# Side-chain replacements in a nanobody against FlaF

The starting design was a nanobody (VHH) modelled against helices and adjoining loops of the flagellar protein FlaF from Breoghania.

Target sequence: MYNQATAAYQKMSQTGVNPRDLEATLLMKAAGKLQNVVDHWDEVSRSELSEQLTYNRRLWTFLLAAVSEADNPLPEAIKLNITNLGVFIMNRTLEVMYKPDPQRLLSLISINRNIAEGLRGRG

Starting nanobody: QLQLVESGGGLVQAGGSMRLSCAASRNIEGYAVGWHRQAPGKQRELVAKILWDKPDYADSVKGRFTISRDNTKNTVYLQMNSLKVEDTAVYYCAAQQMLGIKDYWGQGTQVTVSS

A model of the two together, with the target as the first chain:
Amino acid sequence: MYNQATAAYQKMSQTGVNPRDLEATLLMKAAGKLQNVVDHWDEVSRSELSEQLTYNRRLWTFLLAAVSEADNPLPEAIKLNITNLGVFIMNRTLEVMYKPDPQRLLSLISINRNIAEGLRGRG
Amino acid sequence: QLQLVESGGGLVQAGGSMRLSCAASRNIEGYAVGWHRQAPGKQRELVAKILWDKPDYADSVKGRFTISRDNTKNTVYLQMNSLKVEDTAVYYCAAQQMLGIKDYWGQGTQVTVSS
Repeated sequence: MYNQATAAYQKMSQTGVNPRDLEATLLMKAAGKLQNVVDHWDEVSRSELSEQLTYNRRLWTFLLAAVSEADNPLPEAIKLNITNLGVFIMNRTLEVMYKPDPQRLLSLISINRNIAEGLRGRG
Repeated sequence: QLQLVESGGGLVQAGGSMRLSCAASRNIEGYAVGWHRQAPGKQRELVAKILWDKPDYADSVKGRFTISRDNTKNTVYLQMNSLKVEDTAVYYCAAQQMLGIKDYWGQGTQVTVSS
């Protein structure tokens, strides 16, 4: 899974896609919200956990919709990697909502940060 | 397809205010939506854009212009205060889907600031 995230990041940098600062900013914000849940696990309510997971899932819903558009010009390998990461995000979100576990949030945070770095052209 | 229609442009005296609207043909939550302007003989430049709650402004308009969105009306607004003659331009609404490269553009609305 994280090998796929690394490959998606490198391919985004290699395609010359212009930095998408606002998308990257939202991904980092979602990662930060989840990191705060991890850091304060014993204090966070079930409702607050669900809220931060829903924020991230909603963001990823739009990212998946974008790469599924027929006229999206991103390379096919990049679109496939984003799709695979999005499916992972959706499944992990359901798992954590059903059985809360702070360790399972770490991959969501890492994926968001790695994609955000790729969108900003850090190569 | 996403269609964008601008309104609210016209003639205004320097120091005045004006509000532009950009109505979208469908939900714009997944789009960064904003305004570009083009004065005669100049290149088109970004004025402001917004994605969810995150706005971004050109330095030349910071503190004078405010961009906002109302997702229930699929509309983005540009409130322009303390207008200057150099703000005279055709203002275009533009939208870009998250991770999309294709831009969607309105037809533009003329803003003329007289001294």

All structures and binding outcomes described here were computed, not measured. Residues are numbered sequentially along each chain rather than by an antibody scheme.

In the binder's CDR1, E29 formed a salt bridge with target R58. In CDR2, L51 and W52 covered a largely hydrophobic helical surface that included target L22, L26 and F62, while D53 paired with target K29. CDR3 laid M98 and L99 against target L63, and its next residues reached the target's loops at R20, D71 and P73.

## CDR1 at the helices and CDR3 at the loops

The first trial, G30Y in CDR1, was predicted to bind far worse than the start. Glycine had only grazed target F62, and with tyrosine the nanobody could not be placed reliably. There may have been too little room for an aromatic ring.

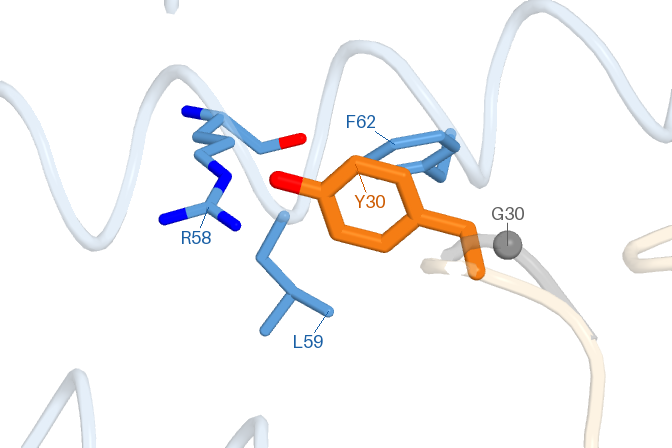
G30Y overlaid on the earlier pose near target R58, L59 and F62, with the old side chain gray, the new one orange and target residues blue. In every panel, a dashed line is a polar contact in that particular model; the text goes by what most predictions agree on, which may be fewer bonds.

I101Y in CDR3 was predicted to improve binding and became the running best. Isoleucine had rested on target P73 alone. Tyrosine kept that contact, spread onto target E69, D71 and N72, and hydrogen-bonded to both acidic residues. A broad ring with a polar tip appeared to suit this loop.

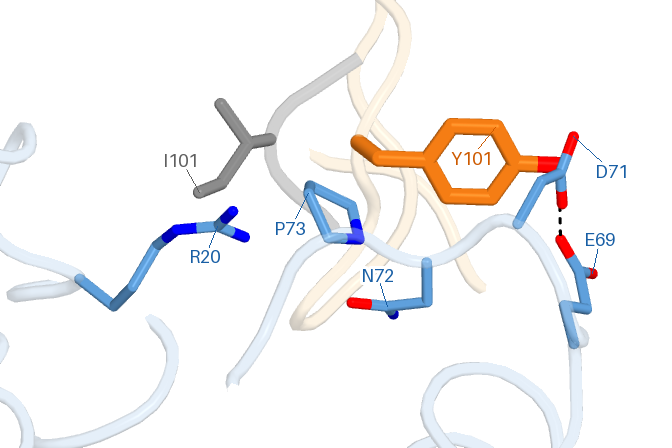
I101Y with target R20, E69, D71, N72 and P73.

## CDR2 and the CDR3 backbone

The CDR2 replacement D53G was expected to give a much weaker binder than the running best. Aspartate had made a salt bridge with target K29, whereas glycine held no lasting contact. Binder K54 settled onto target L22 and away from the like charge of target K29, but this apparently did not make up for the lost pairing.

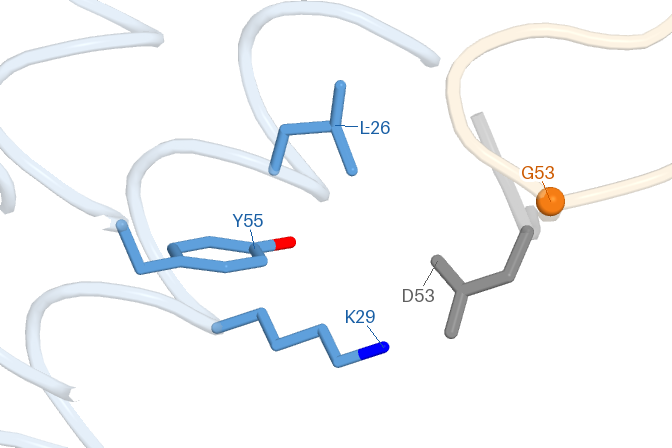
D53G with target L26, K29 and Y55.

G100A in CDR3 was predicted to be severely damaging. The glycine backbone had hydrogen-bonded to target R20, and the alanine variant had no dependable binding position. That contact alone does not explain why a methyl group cost so much.

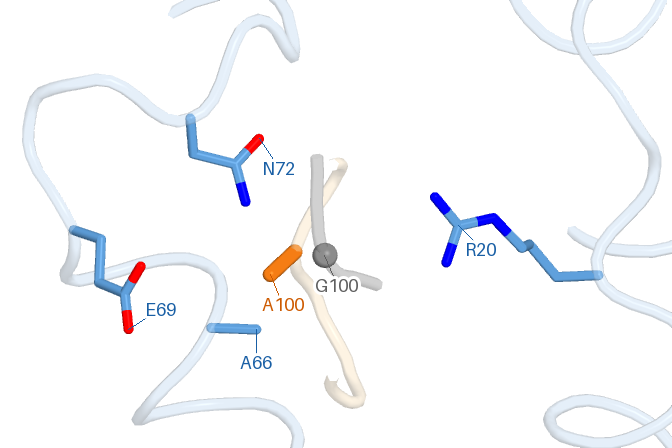
G100A overlaid on the earlier pose, with target R20, A66, E69 and N72.

In CDR2, I50V was predicted to impair binding greatly. Isoleucine had merely brushed target L22, and valine made no consistent contact. So faint a contact hardly accounts for the loss; the side chain may instead have helped support the shape of CDR2.

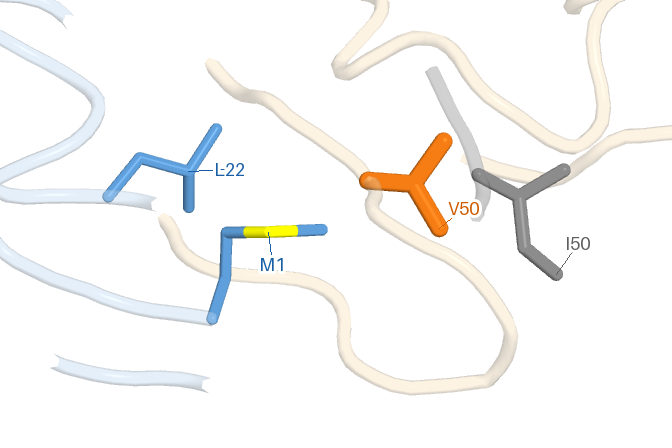
I50V with target M1 and L22.

## Aromatic and aliphatic contacts in CDR3 and CDR2

With Y101R in CDR3, the nanobody was predicted to bind worse. Arginine still lay on target P73, but it gave up the tyrosine's contacts with target E69, D71 and N72. Although an acidic loop might seem to invite a positive charge, this one ended up near target R20, where it was probably repelled.

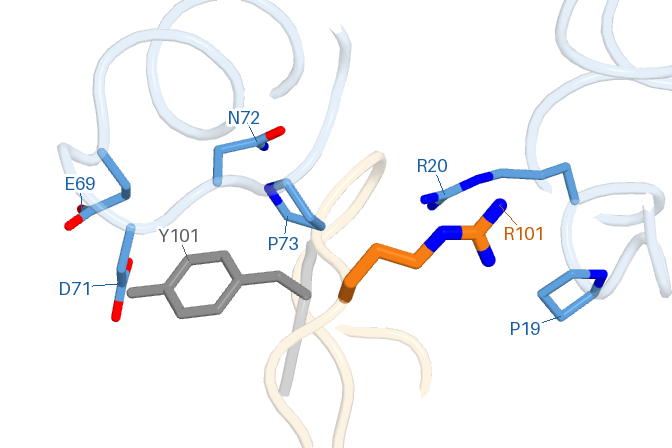
Y101R with target R20, E69, D71, N72 and P73.

The CDR3 trial L99D was expected to yield a far weaker binder. Leucine had nestled against target L63 and L119 while its backbone hydrogen-bonded to target E23 and N72. No convincing complex emerged with aspartate, plausibly because burying a charge among leucines is costly.

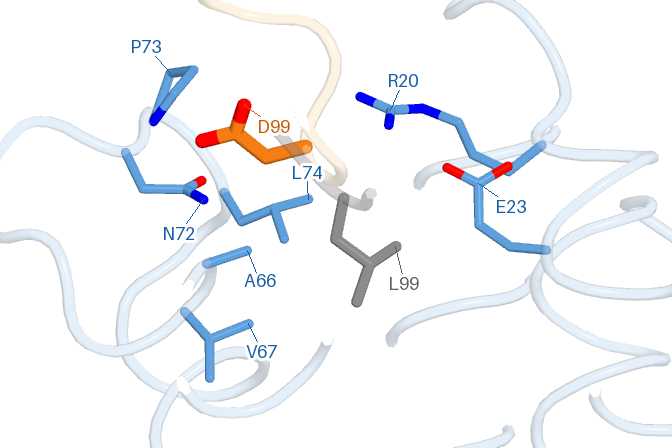
L99D overlaid on the earlier pose, with target E23, A66, V67, N72 and L74.

W52R in CDR2 was predicted to be damaging. Tryptophan had spanned target L26, Y55, R58, L59 and F62. Arginine retained target L26, Y55 and F62 and hydrogen-bonded to the Y55 backbone, while binder D53 also gained a bond to that tyrosine. The reduced packing and a like charge beside target R58 probably outweighed these additions.

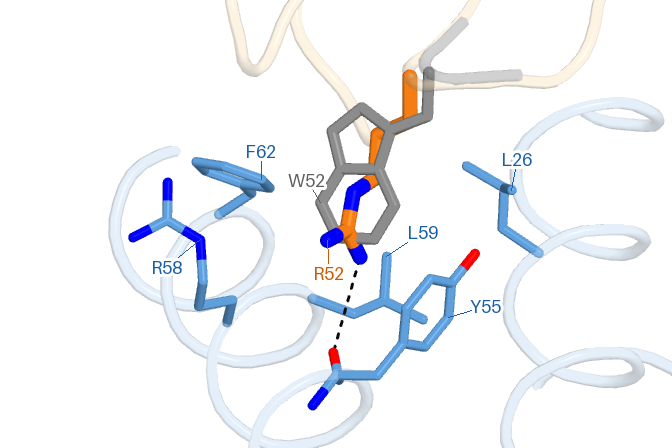
W52R with target L26, Y55, R58, L59 and F62.

At the neighboring position, L51Y was predicted to bind much worse. Leucine had fitted against target L22, E23 and L26, but the tyrosine variant's placement was uncertain. The longer, rigid ring may not have fitted against this helix.

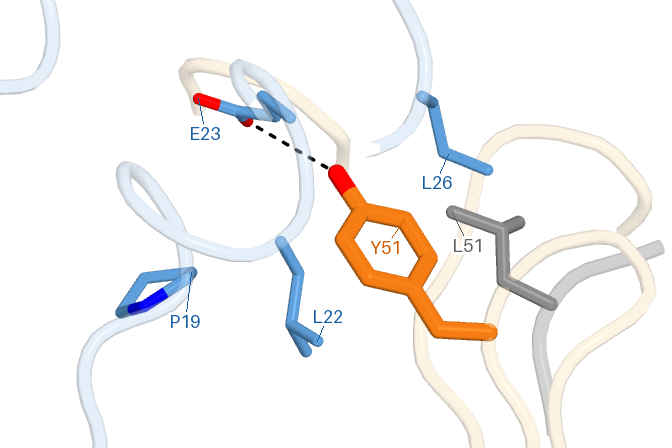
L51Y with target P19, L22, E23 and L26.

## CDR3 between target R20 and N72

G100L was predicted to impair binding severely. Where glycine had offered a backbone hydrogen bond to target R20, leucine left the nanobody without a well-defined pose. Together with the alanine result, this suggested that a purely hydrocarbon side chain was poorly suited to these polar surroundings.

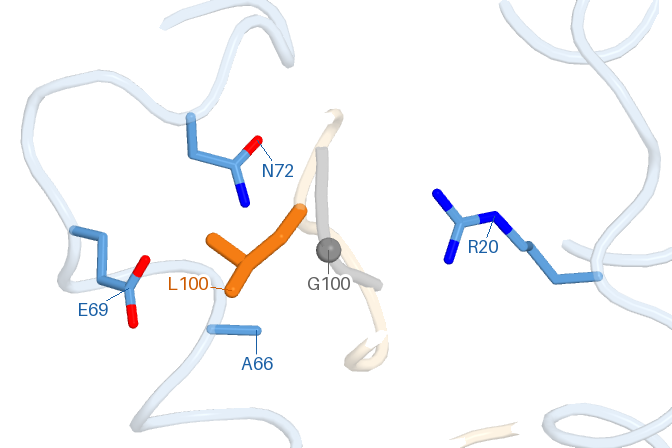
G100L overlaid on the earlier pose, with target R20, A66, E69 and N72.

G100N was predicted to be advantageous and joined I101Y in the running best. Asparagine preserved the backbone bond to target R20 and added packing against target N72. Binder Y101 shifted onto target R20 and L74, leaving target D71 and N72.

Asparagine is polar and adopts glycine-like backbone angles more readily than alanine or leucine, and either property could explain the difference. Poor results with some side chains need not close off a position.

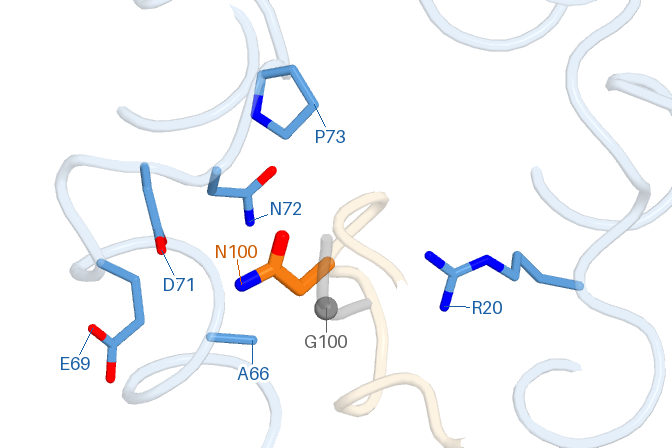
G100N with target R20, A66, E69, D71, N72 and P73.

## Around the edges of the interface

E29T in CDR1 was expected to make a much weaker binder. Glutamate had paired with target R58 and leaned on target F62, and the threonine variant could not be positioned with confidence. A short, neutral side chain presumably supplied neither the reach nor the charge.

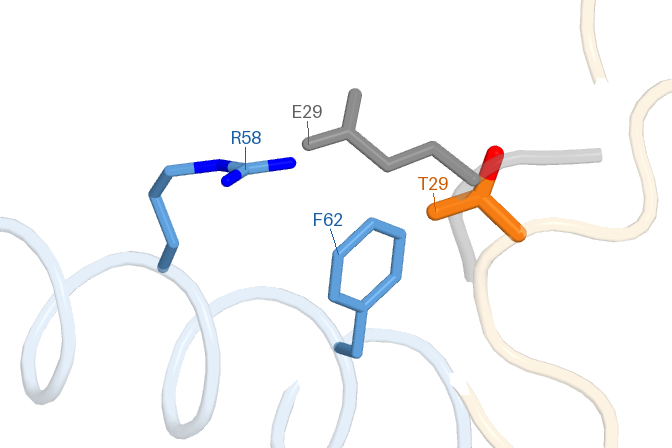
E29T with target R58 and F62.

Y101F in CDR3 was predicted to be tolerated, with binding about unchanged, and the running best kept tyrosine. By then the tyrosine lay against target V17, R20, P73 and L74. Phenylalanine met the same residues and also target M12, suggesting that the hydroxyl mattered little in this arrangement.

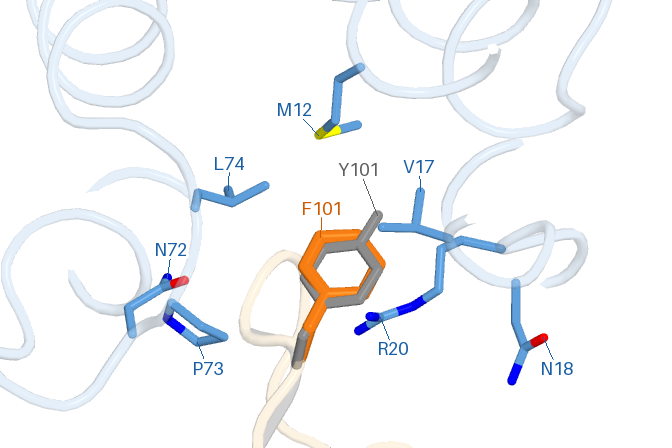
Y101F with target M12, V17, R20, P73 and L74.

The CDR2 replacement K54V was predicted to improve binding and was carried forward. Lysine had rested on target T25 with its charge close to target K29. Valine kept the T25 contact and added target L22, probably trading repulsion for hydrophobic packing. In CDR3, binder Q97 gained a hydrogen bond and K102 a salt bridge, both with target E69, which may also have contributed.

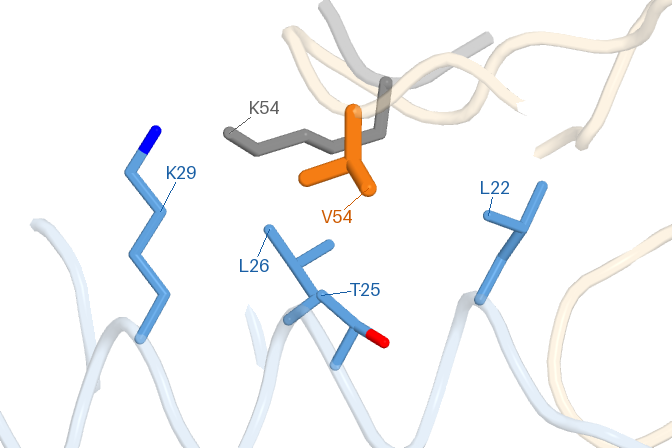
K54V with target L22, T25, L26 and K29.

I50Y in CDR2 was predicted to bind worse than this new running best. Tyrosine, like isoleucine, only skimmed target L22, and binder Y101 regained contact with target R20. The contacts do not explain the decline, although the valine and tyrosine results both fit a role in shaping the loop.

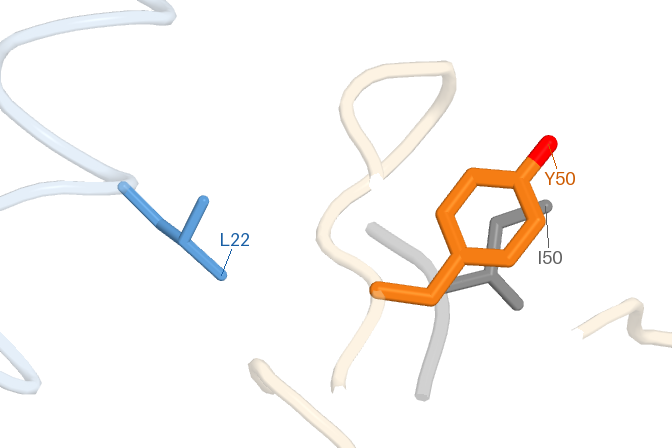
I50Y with target L22.

For K102L in CDR3, predicted binding was essentially unchanged, so lysine stayed. Its salt bridges with target E69 and D71 gave way to leucine packing against D71. Binder V54 lost target L22 and binder Q97 lost its bond to target E69, while Y101 picked up target R20. These salt bridges seemed to add little net benefit, as often happens where water competes for the charges.

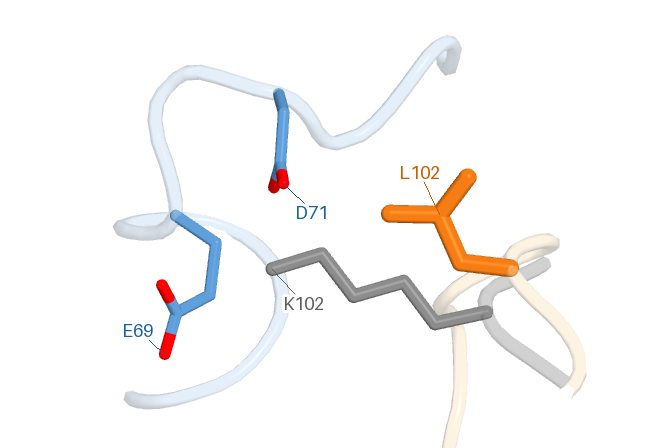
K102L with target E69 and D71.

## Packing near target L26, F62 and P73

L51G in CDR2 was predicted to be highly damaging. Leucine's packing against target L22, E23 and L26 dwindled to glancing contacts with L22 and L26. In CDR3, Q97 and N100 lost their backbone bonds to target R20 and M98 left target L63, although L99 gained packing on target E23 and Y101 on target R20. Taken with L51Y, this suggested a site suited to a medium-sized hydrophobic group that helped seat the whole nanobody.

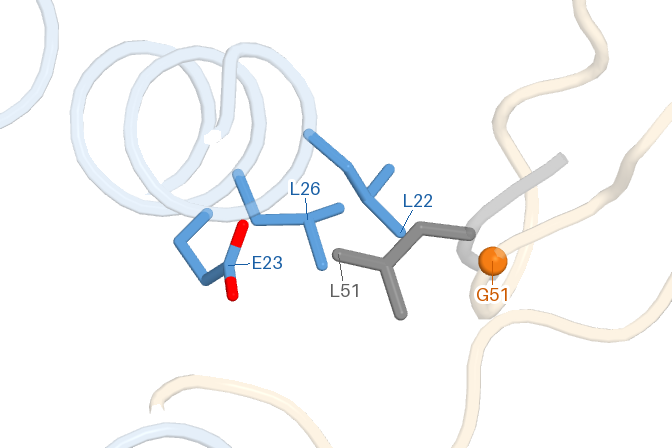
L51G with target L22, E23 and L26.

G30N in CDR1 was expected to bind about as well as the running best and was not retained. Asparagine packed against target F62, which glycine had scarcely reached. Binder V54 gained target L26, while binder Q97 lost target A66. The position evidently had room for a modest side chain, though not for tyrosine.

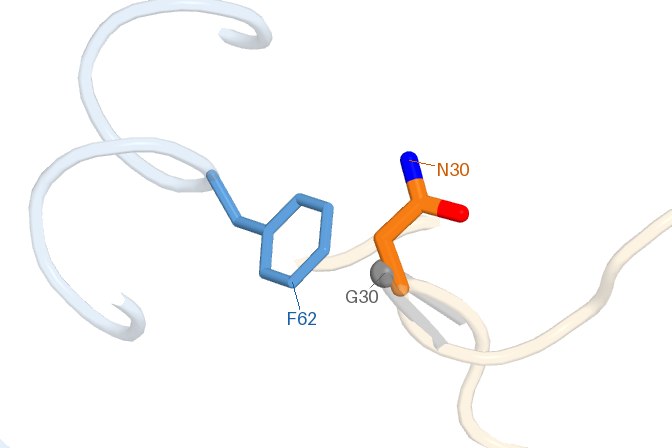
G30N with target F62.

Y101F, tried with K54V now present, was again predicted to be tolerated without a clear gain, and tyrosine remained. Both rings lay on target M12 and P73, and phenylalanine also reached target Y9. Aromatic packing again seemed more important than the hydroxyl.

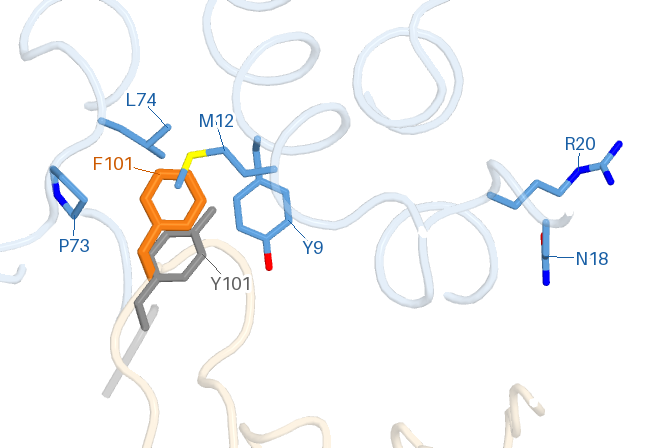
Y101F with target Y9, M12, R20, P73 and L74.

## The whole interface

The best design overall carried K54V/G100N/I101Y. It was predicted to bind far better than the start, with a confidently modelled interface.

Final nanobody: QLQLVESGGGLVQAGGSMRLSCAASRNIEGYAVGWHRQAPGKQRELVAKILWDVPDYADSVKGRFTISRDNTKNTVYLQMNSLKVEDTAVYYCAAQQMLNYKDYWGQGTQVTVSS

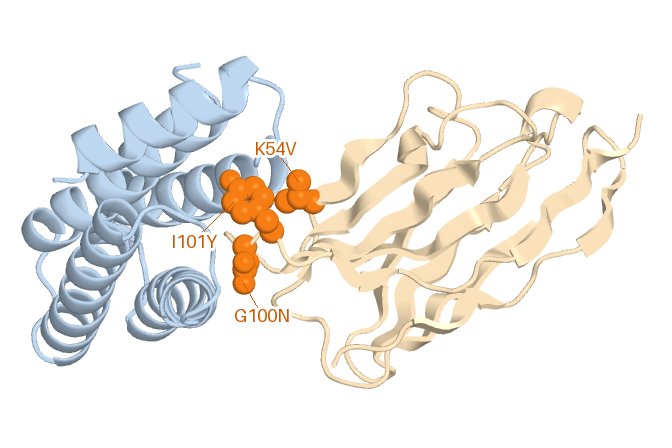
The final complex, with the target pale blue, the binder pale orange and the side chains of K54V/G100N/I101Y as orange spheres.

On FlaF's helices, the predictions favored well-fitted hydrophobic groups: leucine at binder positions 51 and 99 and tryptophan at 52. Binder M98 shared this surface but was never varied. Around it, they favored acidic E29 and D53 opposite target R58 and K29, a neutral hydrophobic residue at 54, and isoleucine at 50 despite its minimal contact.

At the target's loops, they favored asparagine at binder position 100, which in the final model also hydrogen-bonded to target E69, and an aromatic ring at 101. Position 102 accepted lysine or leucine, and position 30 in CDR1 accepted glycine or asparagine.

The predictions argued against positive charges near target R20, K29 or R58, aspartate at binder position 99, and alanine or leucine at 100. They also disfavored tyrosine at 30, 50 or 51 and shortened side chains at 29, 50, 51 or 53.